Substitutions in a minibinder against a VOC domain protein

The target is a VOC domain-containing protein from Eubacteriales, and the sequence used here may be just one domain of it. The site is formed mostly by strands, with adjoining loops and a little of one helix.

Target sequence: MIIGQEHTGICVSNLDRSIAFYRDVMGFTMIKREEPKATRARKLGVPGSVIQIAVFEYGKGYQLELIQYLEPPNPNTYGEPVNSLGQVHISFKVDDIEKEIERMSKLGVEFVGGNDCEVNAEGPLKGWKWVYFKDPDGTNLELIEGDLERD

Starting binder, 94 residues: GKREELKKLFVKFVKKLDFSEEAAEKAFEKNYPTVLSALKLEGDTLSLQYKGKVDGRKIMISVSADLDDEEDIKKESPETKEILKKLHELLKGQ

Modelled complex:
């Protein structure tokens, strides 16, 4: 039985650059940083790879894992638009989305559609505010403000 | 000896998490028995898999190498390779 989400993993092209983003822009806490290692496990689906990993913690103990493939090279140079099949986005709850948009834009983040949020006009999430943006590799991210309890 | 090399390894990886050298050394001295128990040699594979706290912040250290596999150990930094080789010899000499 699936009993929860353990972490989210994302592929990055430059671990130090992504560490700076998730630490300094997103405000996450780095709890692990590995040196490069060879992976021999066939279970990765990329045999013979060399990787390095950093792990961040945020919120109520949620974890984000950053994985850089030093070998082989990435097959692409930047992430895909949100409407690409296989692309996902990661949504982060914030307490004041307008304040975070202002803070993060001053740090160089460009939000999709401008430095403001959308507000849901109707439905069960009416009044919820959201905005998309990207990390340095084009990973699709979202800020959302709304009812923090779903119970 | 073994404690000094393990201290070098621990301090190196804690500093990667943006702690000062002083904070990392203090955490090592405070937690040495637990750090030592997290160091394992299984065959020629040496690993340190440590979870703990430094200044109240959760940290994790994960480093592992097969010291009999030159391609595996070549991926480590020069400093880390030296520490792991010394620890390997010290543990085999126990």
């Amino acid at each position: 039985m699936i009993i929860g989400q353990e972490h989210t993993g994302i592929c990055v092209s430059n671990l130090d650059r992504s560490i700076a983003f998730y630490r300094d822009v997103m405000g996450f806490t780095m709890i692990k940083r590995e040196e490069p290692k060879a992976t021999r496990a066939r279970k990765l689906g990329v045999p013979g790879s060399v990787i390095q990993i950093a792990v961040f913690e945020y919120g109520k103990g949620y974890q984000l894992e950053l994985i850089q493939y030093l070998e082989p090279p990435n097959p692409n140079t930047y992430g895909e638009p949100v409407n690409s099949l296989g692309q996902v986005h990661i949504s982060f709850k914030v307490d004041d989305i307008e304040k975070e948009i202002e803070r993060m834009s001053k740090l160089g983040v460009e939000f999709v559609g401008g430095n403001d949020c959308e507000v849901n006009a109707e439905g069960p999430l009416k009044g919820w505010k959201w905005v998309y943006f990207k990390d340095p590799d084009g990973t699709n991210l979202e800020l959302i403000e709304g009812d923090l309890e779903r119970d | 000896g073994k404690r000094e090399e393990l201290k070098k390894l621990f301090v190196k990886f804690v500093k990667k998490l943006d702690f000062s050298e002083e904070a990392a050394e203090k955490a090592f001295e405070k937690n040495y028995p637990t750090v030592l128990s997290a160091l394992k040699l299984e065959g020629d594979t040496l690993s340190l898999q440590y979870k703990g706290k430094v200044d109240g912040r959760k940290i994790m250290i994960s480093v592992s190498a097969d010291l009999d596999d030159e391609e595996d150990i070549k991926k480590e930094s020069p400093e880390t390779k030296e520490i792991l080789k010394k620890l390997h010899e010290l543990l085999k000499g126990q």

Every structure here, and every effect on binding, is predicted by computation rather than measured.

Through the site runs a target strand from Thr29 to Glu34, which continues into a loop carrying Glu35, Pro36 and Ala38. The binder's third strand lies alongside, its Met60 making backbone hydrogen bonding with the target's Ile31. The binder's first helix touches the same stretch, and its fourth helix and the preceding loop meet the target's loop. Each trial alters the working design, the best so far, and is compared with it.

Once Phe13Leu/Leu17Val is made in the first trial, the predicted interaction with the target is badly undermined. Both positions are in the binder's first helix, where Phe13 rests against the target's Glu35 and Leu17 against Met30, Ile31 and Lys32. The variant cannot be placed on the target with confidence. Both replacements are smaller and may leave the helix poorly packed, though their effects cannot be separated. The starting design stays.

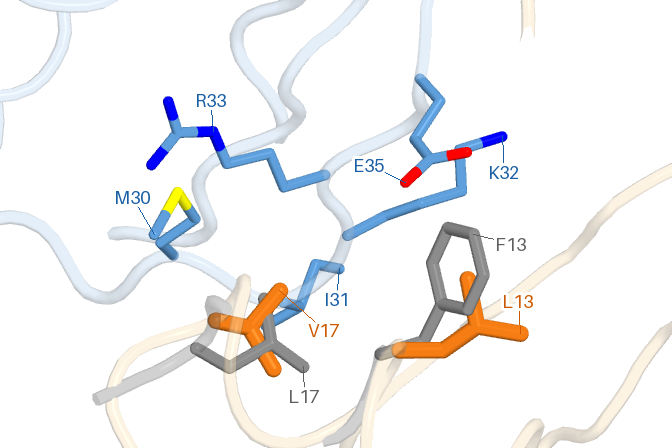
Phe13Leu/Leu17Val laid onto the earlier pose beside target Met30 to Arg33 and Glu35, with old side chains gray, new ones orange and target residues blue. Only one of the repeated predictions is pictured each time, with dashes for its possible hydrogen bonds; a bond that most other predictions lack is treated as absent in the text.

The next trial puts Lys58Arg/Lys75His in the binder, likely making it a better binder than the working design. On the third strand, Arg58 keeps the lysine's salt bridge to the target's Glu57, though not its packing there. In the binder's loop, Lys75 lay against the target's Ala38 and Val50, whereas His75 lies against Pro36 and Val50. A compact ring may suit this nonpolar patch better than a charged chain, but either substitution could be responsible. Both are carried forward.

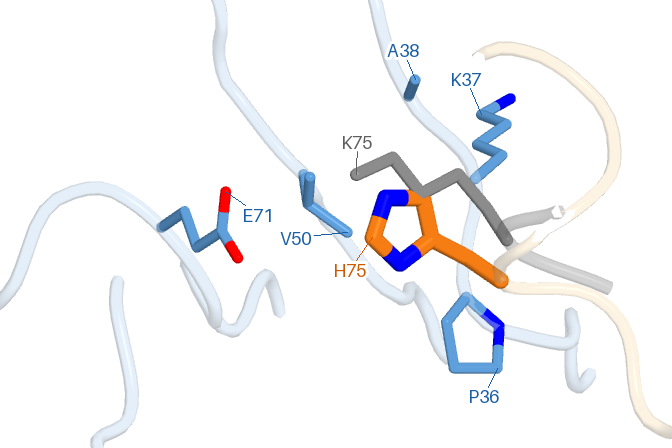
Lys75His beside target Pro36, Lys37, Ala38, Val50 and Glu71.

For binding to the target, Lys12Glu is predicted to be severely detrimental. Lys12, in the first helix, forms a salt bridge with the target's Glu35, and the glutamate puts a like charge there instead. The binder's Lys16 also loses its packing on the target's Arg33 and Glu35, and its Thr80 no longer hydrogen bonds to Glu35. Repulsion seems to unsettle the whole neighbourhood, so Lys12 stays.

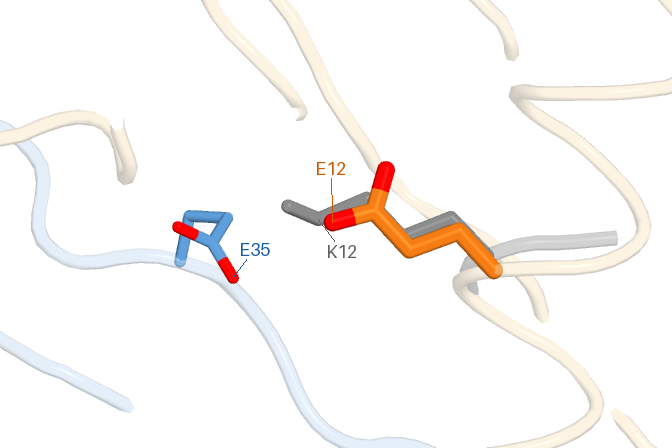
Lys12Glu beside target Glu35.

It seems from the model that the Ile59Leu/His75Ile variant binds the target far less strongly than the working design. Ile59, on the third strand, only grazes the target's Ile31, while His75 covers Pro36 and Val50. No reliable complex emerges, so there are no new contacts to explain the loss. Altered packing within the binder and a poor fit of branched isoleucine in the loop are both possible. Neither substitution is kept.

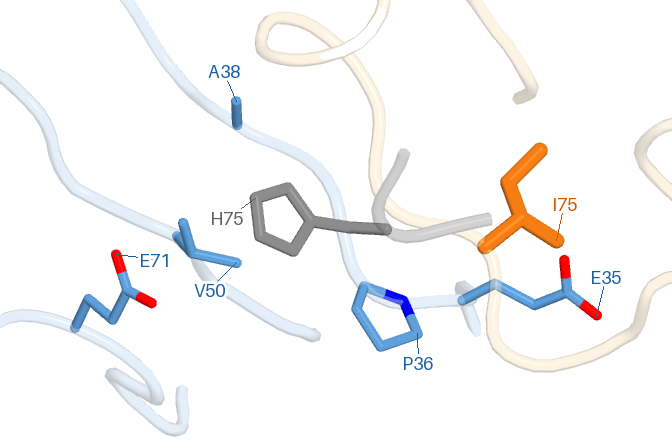
His75Ile laid onto the earlier pose beside target Glu35, Pro36, Ala38, Val50 and Glu71.

With Asp18Tyr/Thr80Asn made, the modelled interaction is greatly weakened. Asp18, in the loop after the first helix, pairs with the target's Arg23, and Thr80, in the fourth helix, hydrogen bonds to and packs against the target's Glu35. The variant's position on the target is uncertain. Tyrosine cannot supply the charge, and asparagine has a different reach from threonine, so either could do the damage. The pair is dropped.

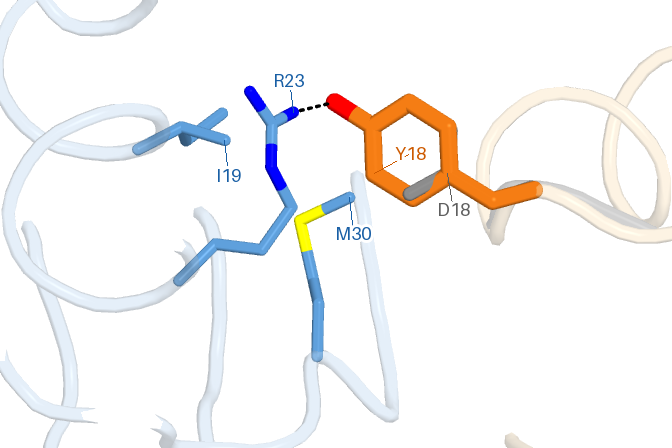
Asp18Tyr beside target Ile19, Arg23 and Met30.

Asp18Leu/Met60Ile likely makes a much poorer binder than the working design. The charge facing the target's Arg23 is removed again, this time along with the methionine that lies over the target's Ile31 and Lys32. Isoleucine can make the same backbone bonds, but it is shorter and branches close to the main chain, which may spoil the packing. The model finds no convincing arrangement to check this against, and the variant is set aside.

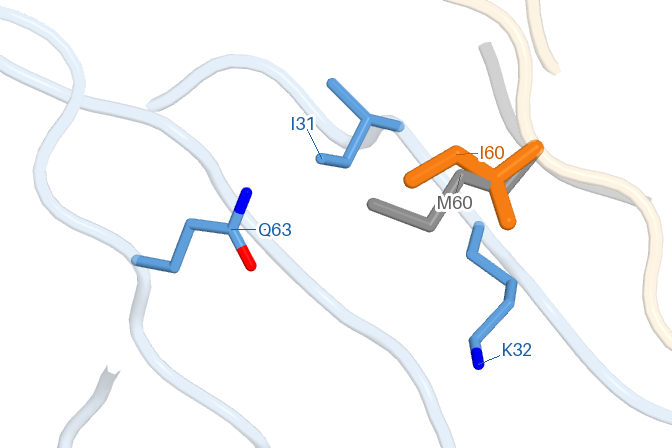
Met60Ile laid onto the earlier pose beside target Ile31, Lys32 and Gln63.

Glu76Leu is predicted to be beneficial for binding. Glu76, in the binder's loop, holds a negative charge close to the target's Glu35. Leu76 merely brushes Glu35 and Pro36, while the neighbouring binder residue, Ser77, gains a backbone hydrogen bond to Glu35. The gain probably comes from relieving repulsion and letting the loop settle, more than from leucine's own contacts. Leu76 joins Arg58 and His75 in the working design.

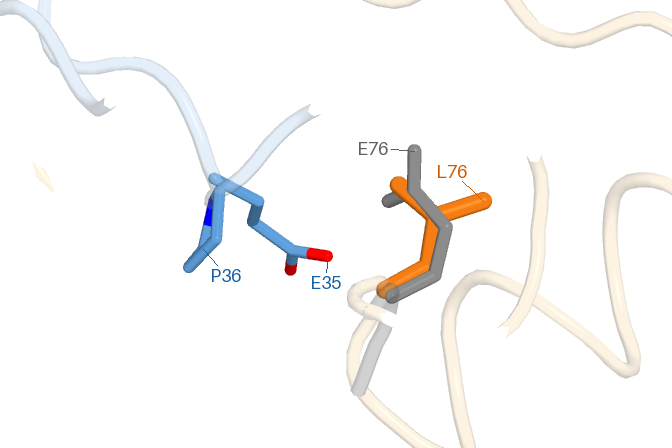
Glu76Leu beside target Glu35 and Pro36.

The Thr80His variant appears in the prediction to bind far less strongly than the working design. Histidine still packs against the target's Glu35 but loses the hydrogen bond that threonine made, and the binder's Ser77 loses its hydrogen bonding to Glu35 too. A small hydroxyl seems to fit this spot in the fourth helix in a way the bulkier ring cannot. Thr80 is retained.

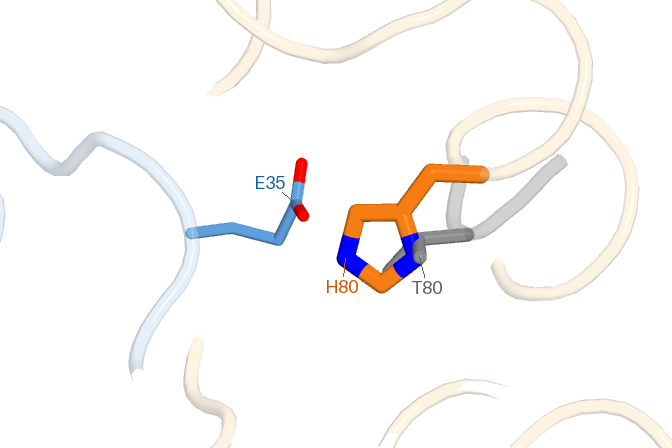
Thr80His beside target Glu35.

Once Phe13Tyr/Asp18Asn is made, the computed interaction is sharply undermined. Tyr13 keeps the ring's packing on the target's Glu35 and adds a hydrogen bond to it, and the binder's Leu76 now packs there too. Asn18, however, hardly reaches the target's Arg23, and the salt bridge is gone. Every variant lacking Asp18 has fared very badly, which suggests that its charge matters, although each carried a second substitution. This pair is not adopted.

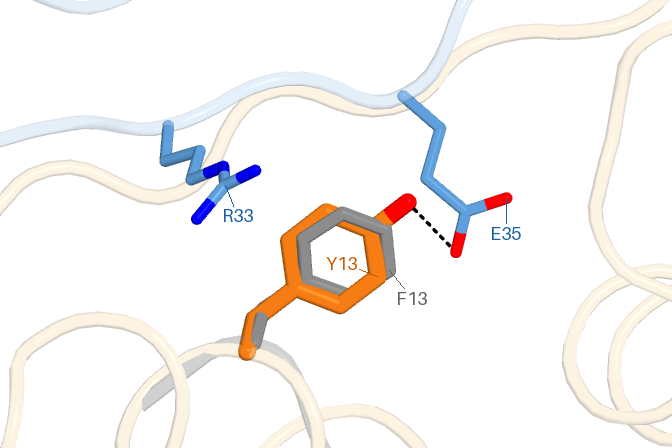
Phe13Tyr beside target Arg33 and Glu35.

Lys16Arg leaves the binder likely on par with the working design. Lys16, in the first helix, packs against the target's Arg33 and Glu35. Arginine gives up the Glu35 contact and hydrogen bonds to the backbone of Arg33 and Glu34, but brings its charge close to that of Arg33. The binder's Leu17 and His75 pick up contacts with the target's Arg33 and Ala38, respectively. Gains and costs may cancel, and Lys16 stays.

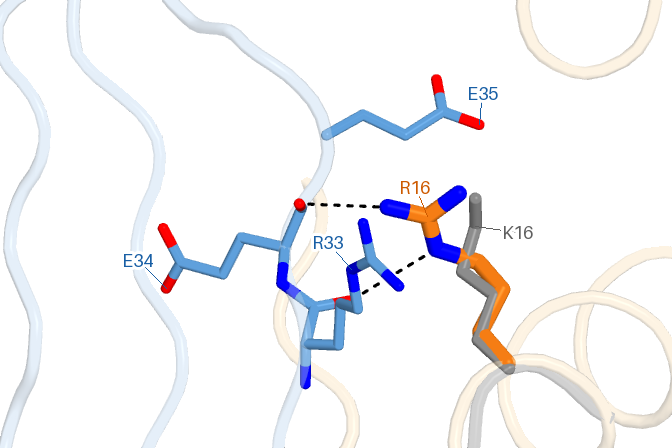
Lys16Arg beside target Arg33, Glu34 and Glu35.

For binding to the target, Ser62Asp is computed to be neutral. Ser62, on the third strand, hydrogen bonds to and packs against the target's Glu34. Aspartate instead forms a salt bridge with the target's Lys32 while sitting near the like charge of Glu34. Between two oppositely charged neighbours, an added charge plausibly wins about what it loses. The serine remains.

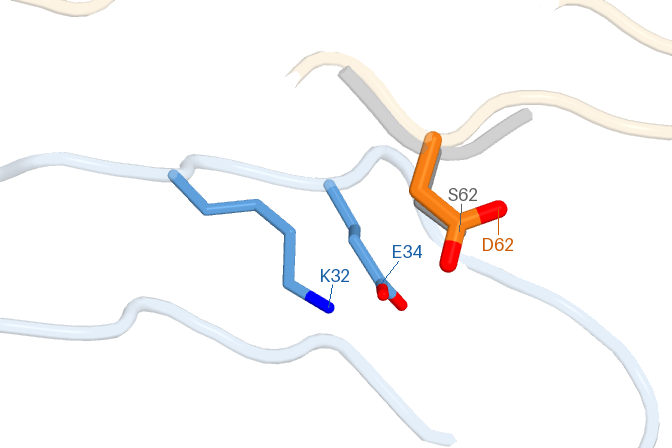
Ser62Asp beside target Lys32 and Glu34.

It seems that the Leu76Arg variant has about the same predicted affinity as the working design. Leucine's light touch on the target's Glu35 and Pro36 gives way to packing against Lys37, and the binder's Leu17 gains contact with the target's Arg33. Arginine forms no salt bridge with Glu35. That such different residues do equally well supports the idea that removing the glutamate was what counted. Leu76 stays.

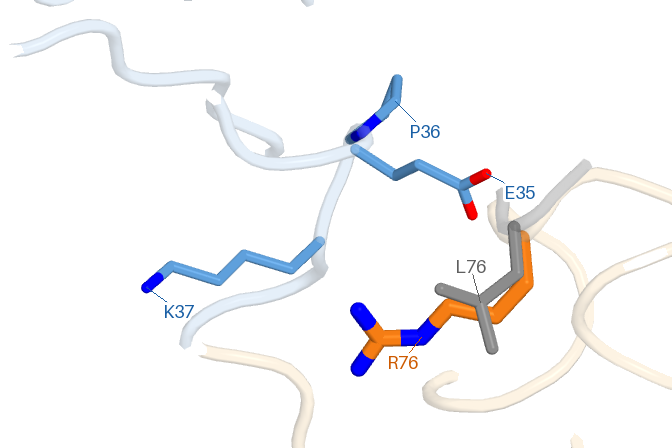
Leu76Arg beside target Glu35, Pro36 and Lys37.

After Asp69Val/Ser77Asn, the modelled interaction is preserved much as in the working design. Both are binder loop positions. Val69 gives up the salt bridge to the target's Arg40, Asn77 packs against the target's Glu35 without serine's hydrogen bonds, and the binder's His75 slips off Pro36. The contacts do not explain why this costs so little, but those bonds appear dispensable here. The working design is unchanged.

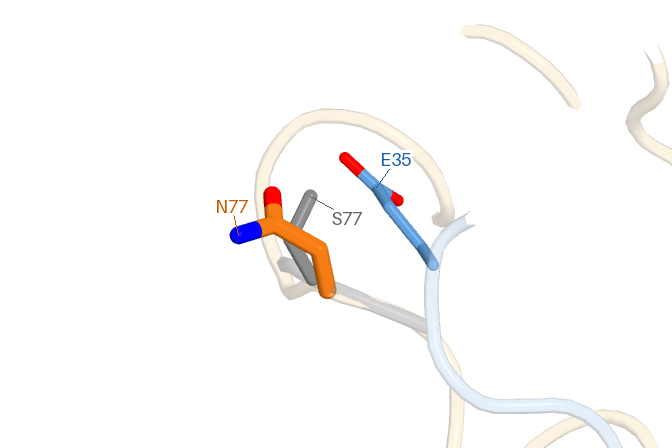
Ser77Asn beside target Glu35.

Leu17Ile/Ser77Thr gives a binder that is likely level with the working design. Ile17 keeps leucine's contacts with the target's Met30, Ile31 and Lys32 and extends to Arg33. Thr77 keeps serine's hydrogen bonding to the target's Glu35 and adds packing, while the binder's Lys16 comes near the like charge of Arg33. Both substitutions conserve the chemistry of their positions, and neither is carried forward.

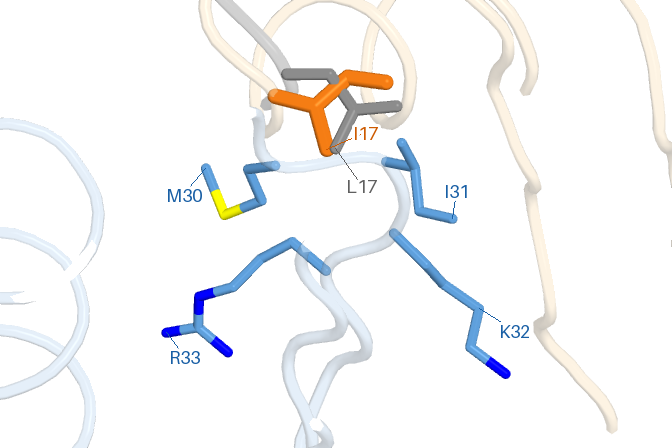
Leu17Ile, from the Leu17Ile/Ser77Thr variant, beside target Met30, Ile31, Lys32 and Arg33.

For binding, Leu17Ile/Leu76Phe is predicted to be detrimental. Ile17 makes the same contacts as in the previous trial. Phe76 packs against the target's Glu35, which leucine only brushed, and the binder's Ser62 shifts its packing from the target's Glu34 to Lys32. Since Ile17 was tolerated with another partner, suspicion falls on a rigid aromatic ring pressing against the carboxylate, though Phe76 is not tested alone. Both leucines stay.

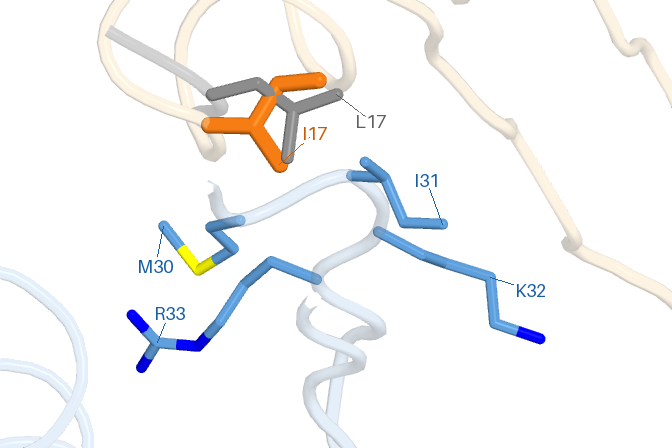
Leu17Ile, from the Leu17Ile/Leu76Phe variant, beside target Met30, Ile31, Lys32 and Arg33.

The Ser62Asn/Asp69Pro variant seems, as modelled, to bind less strongly than the working design. Asn62 reproduces serine's hydrogen bond and packing with the target's Glu34, and the binder's His75 gains contact with Ala38. Pro69 loses the salt bridge to the target's Arg40 and has no lasting contact with the target. The variant with Val69 lost that bridge without penalty, so proline's constraint on the loop is a more plausible cause, though Asn62 may contribute. The pair is discarded.

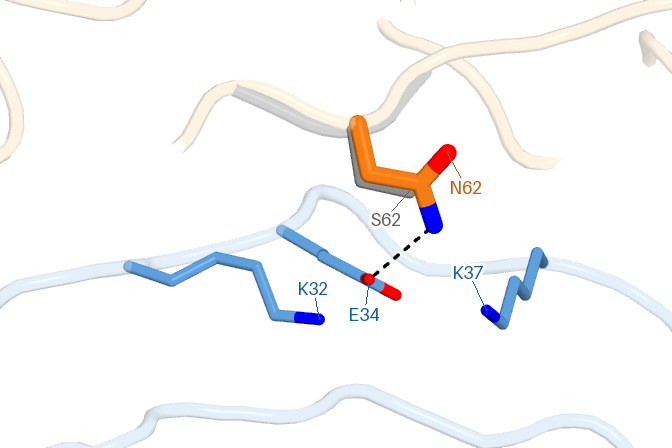
Ser62Asn beside target Lys32, Glu34 and Lys37.

Once Arg57Gln is made, the predicted interaction holds at the level of the working design. The binder's Arg57, on the third strand, hydrogen bonds to the backbone of the target's Met30. Glutamine does the same and also packs against Thr29. The position appears to need a hydrogen-bonding group more than a positive charge. With nothing gained, Arg57 stays.

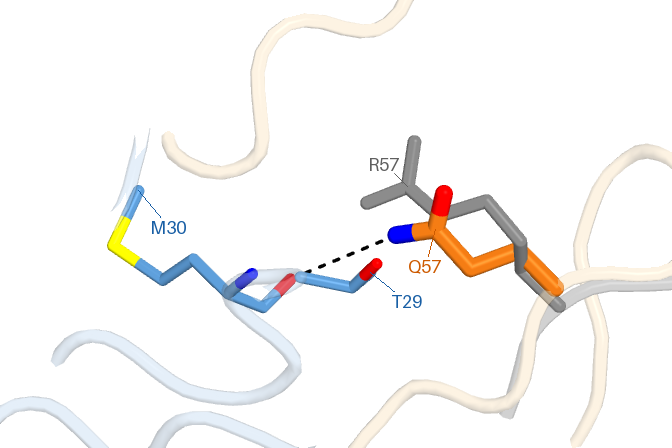
Arg57Gln beside target Thr29 and Met30.

Arg57Phe likely yields a poorer binder than the working design. Phenylalanine has no polar group to offer the backbone of the target's Met30, and it finds no stable contact in exchange. Set beside the glutamine result, this points to the lost hydrogen bond as the cause. The substitution is not kept.

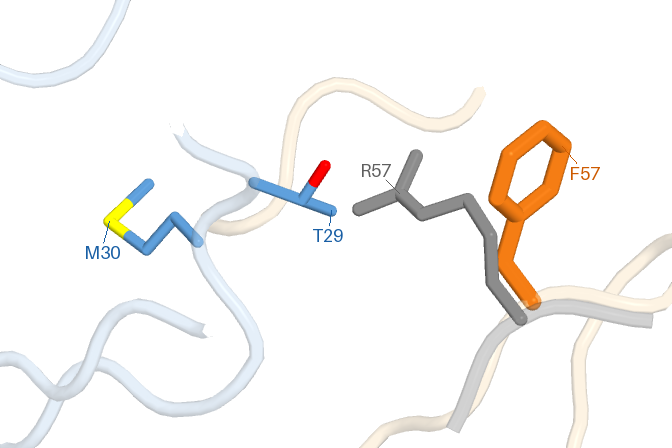
Arg57Phe beside target Thr29 and Met30.

The best design overall is therefore Lys58Arg/Lys75His/Glu76Leu. It is predicted to bind far better than the starting design, with a confidently modelled interface in which the binder's Asp72 also joins Asp69 in pairing with the target's Arg40.

Final binder: GKREELKKLFVKFVKKLDFSEEAAEKAFEKNYPTVLSALKLEGDTLSLQYKGKVDGRRIMISVSADLDDEEDIKHLSPETKEILKKLHELLKGQ

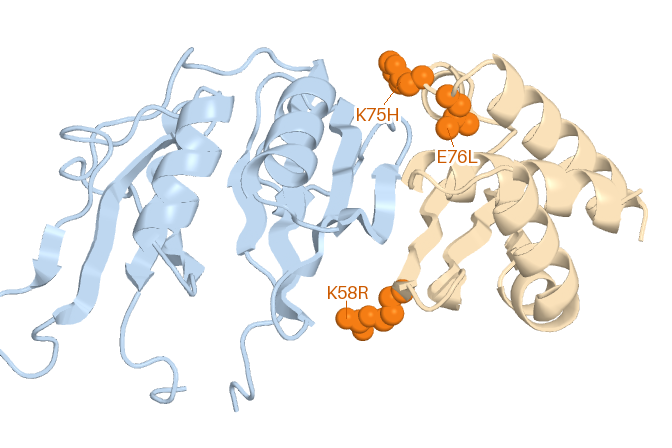
The whole final complex, with the target pale blue, the binder pale orange and the side chains that differ from the start as orange spheres.

The predictions favor, above all, a binder that accommodates the target's Glu35, with a positive charge at binder position 12, a small hydroxyl at 80 and no negative charge at 12 or 76. Leucine or arginine serves at 76, while an aromatic ring there is suspect. Along the target's strand, they favor a side chain at binder position 57 that can hydrogen bond to the Met30 backbone. They also support keeping the binder's Phe13, Met60 and a leucine or isoleucine at 17 for packing, and its Asp18 opposite the target's Arg23, although that evidence comes from paired substitutions. The binder's Arg58, facing the target's Glu57, and His75, on the target's Pro36 and Val50, are favored as a pair. Binder positions 16, 62, 69 and 77 allow some variation, but proline at 69 is best avoided, as are histidine at 80 and phenylalanine at 57.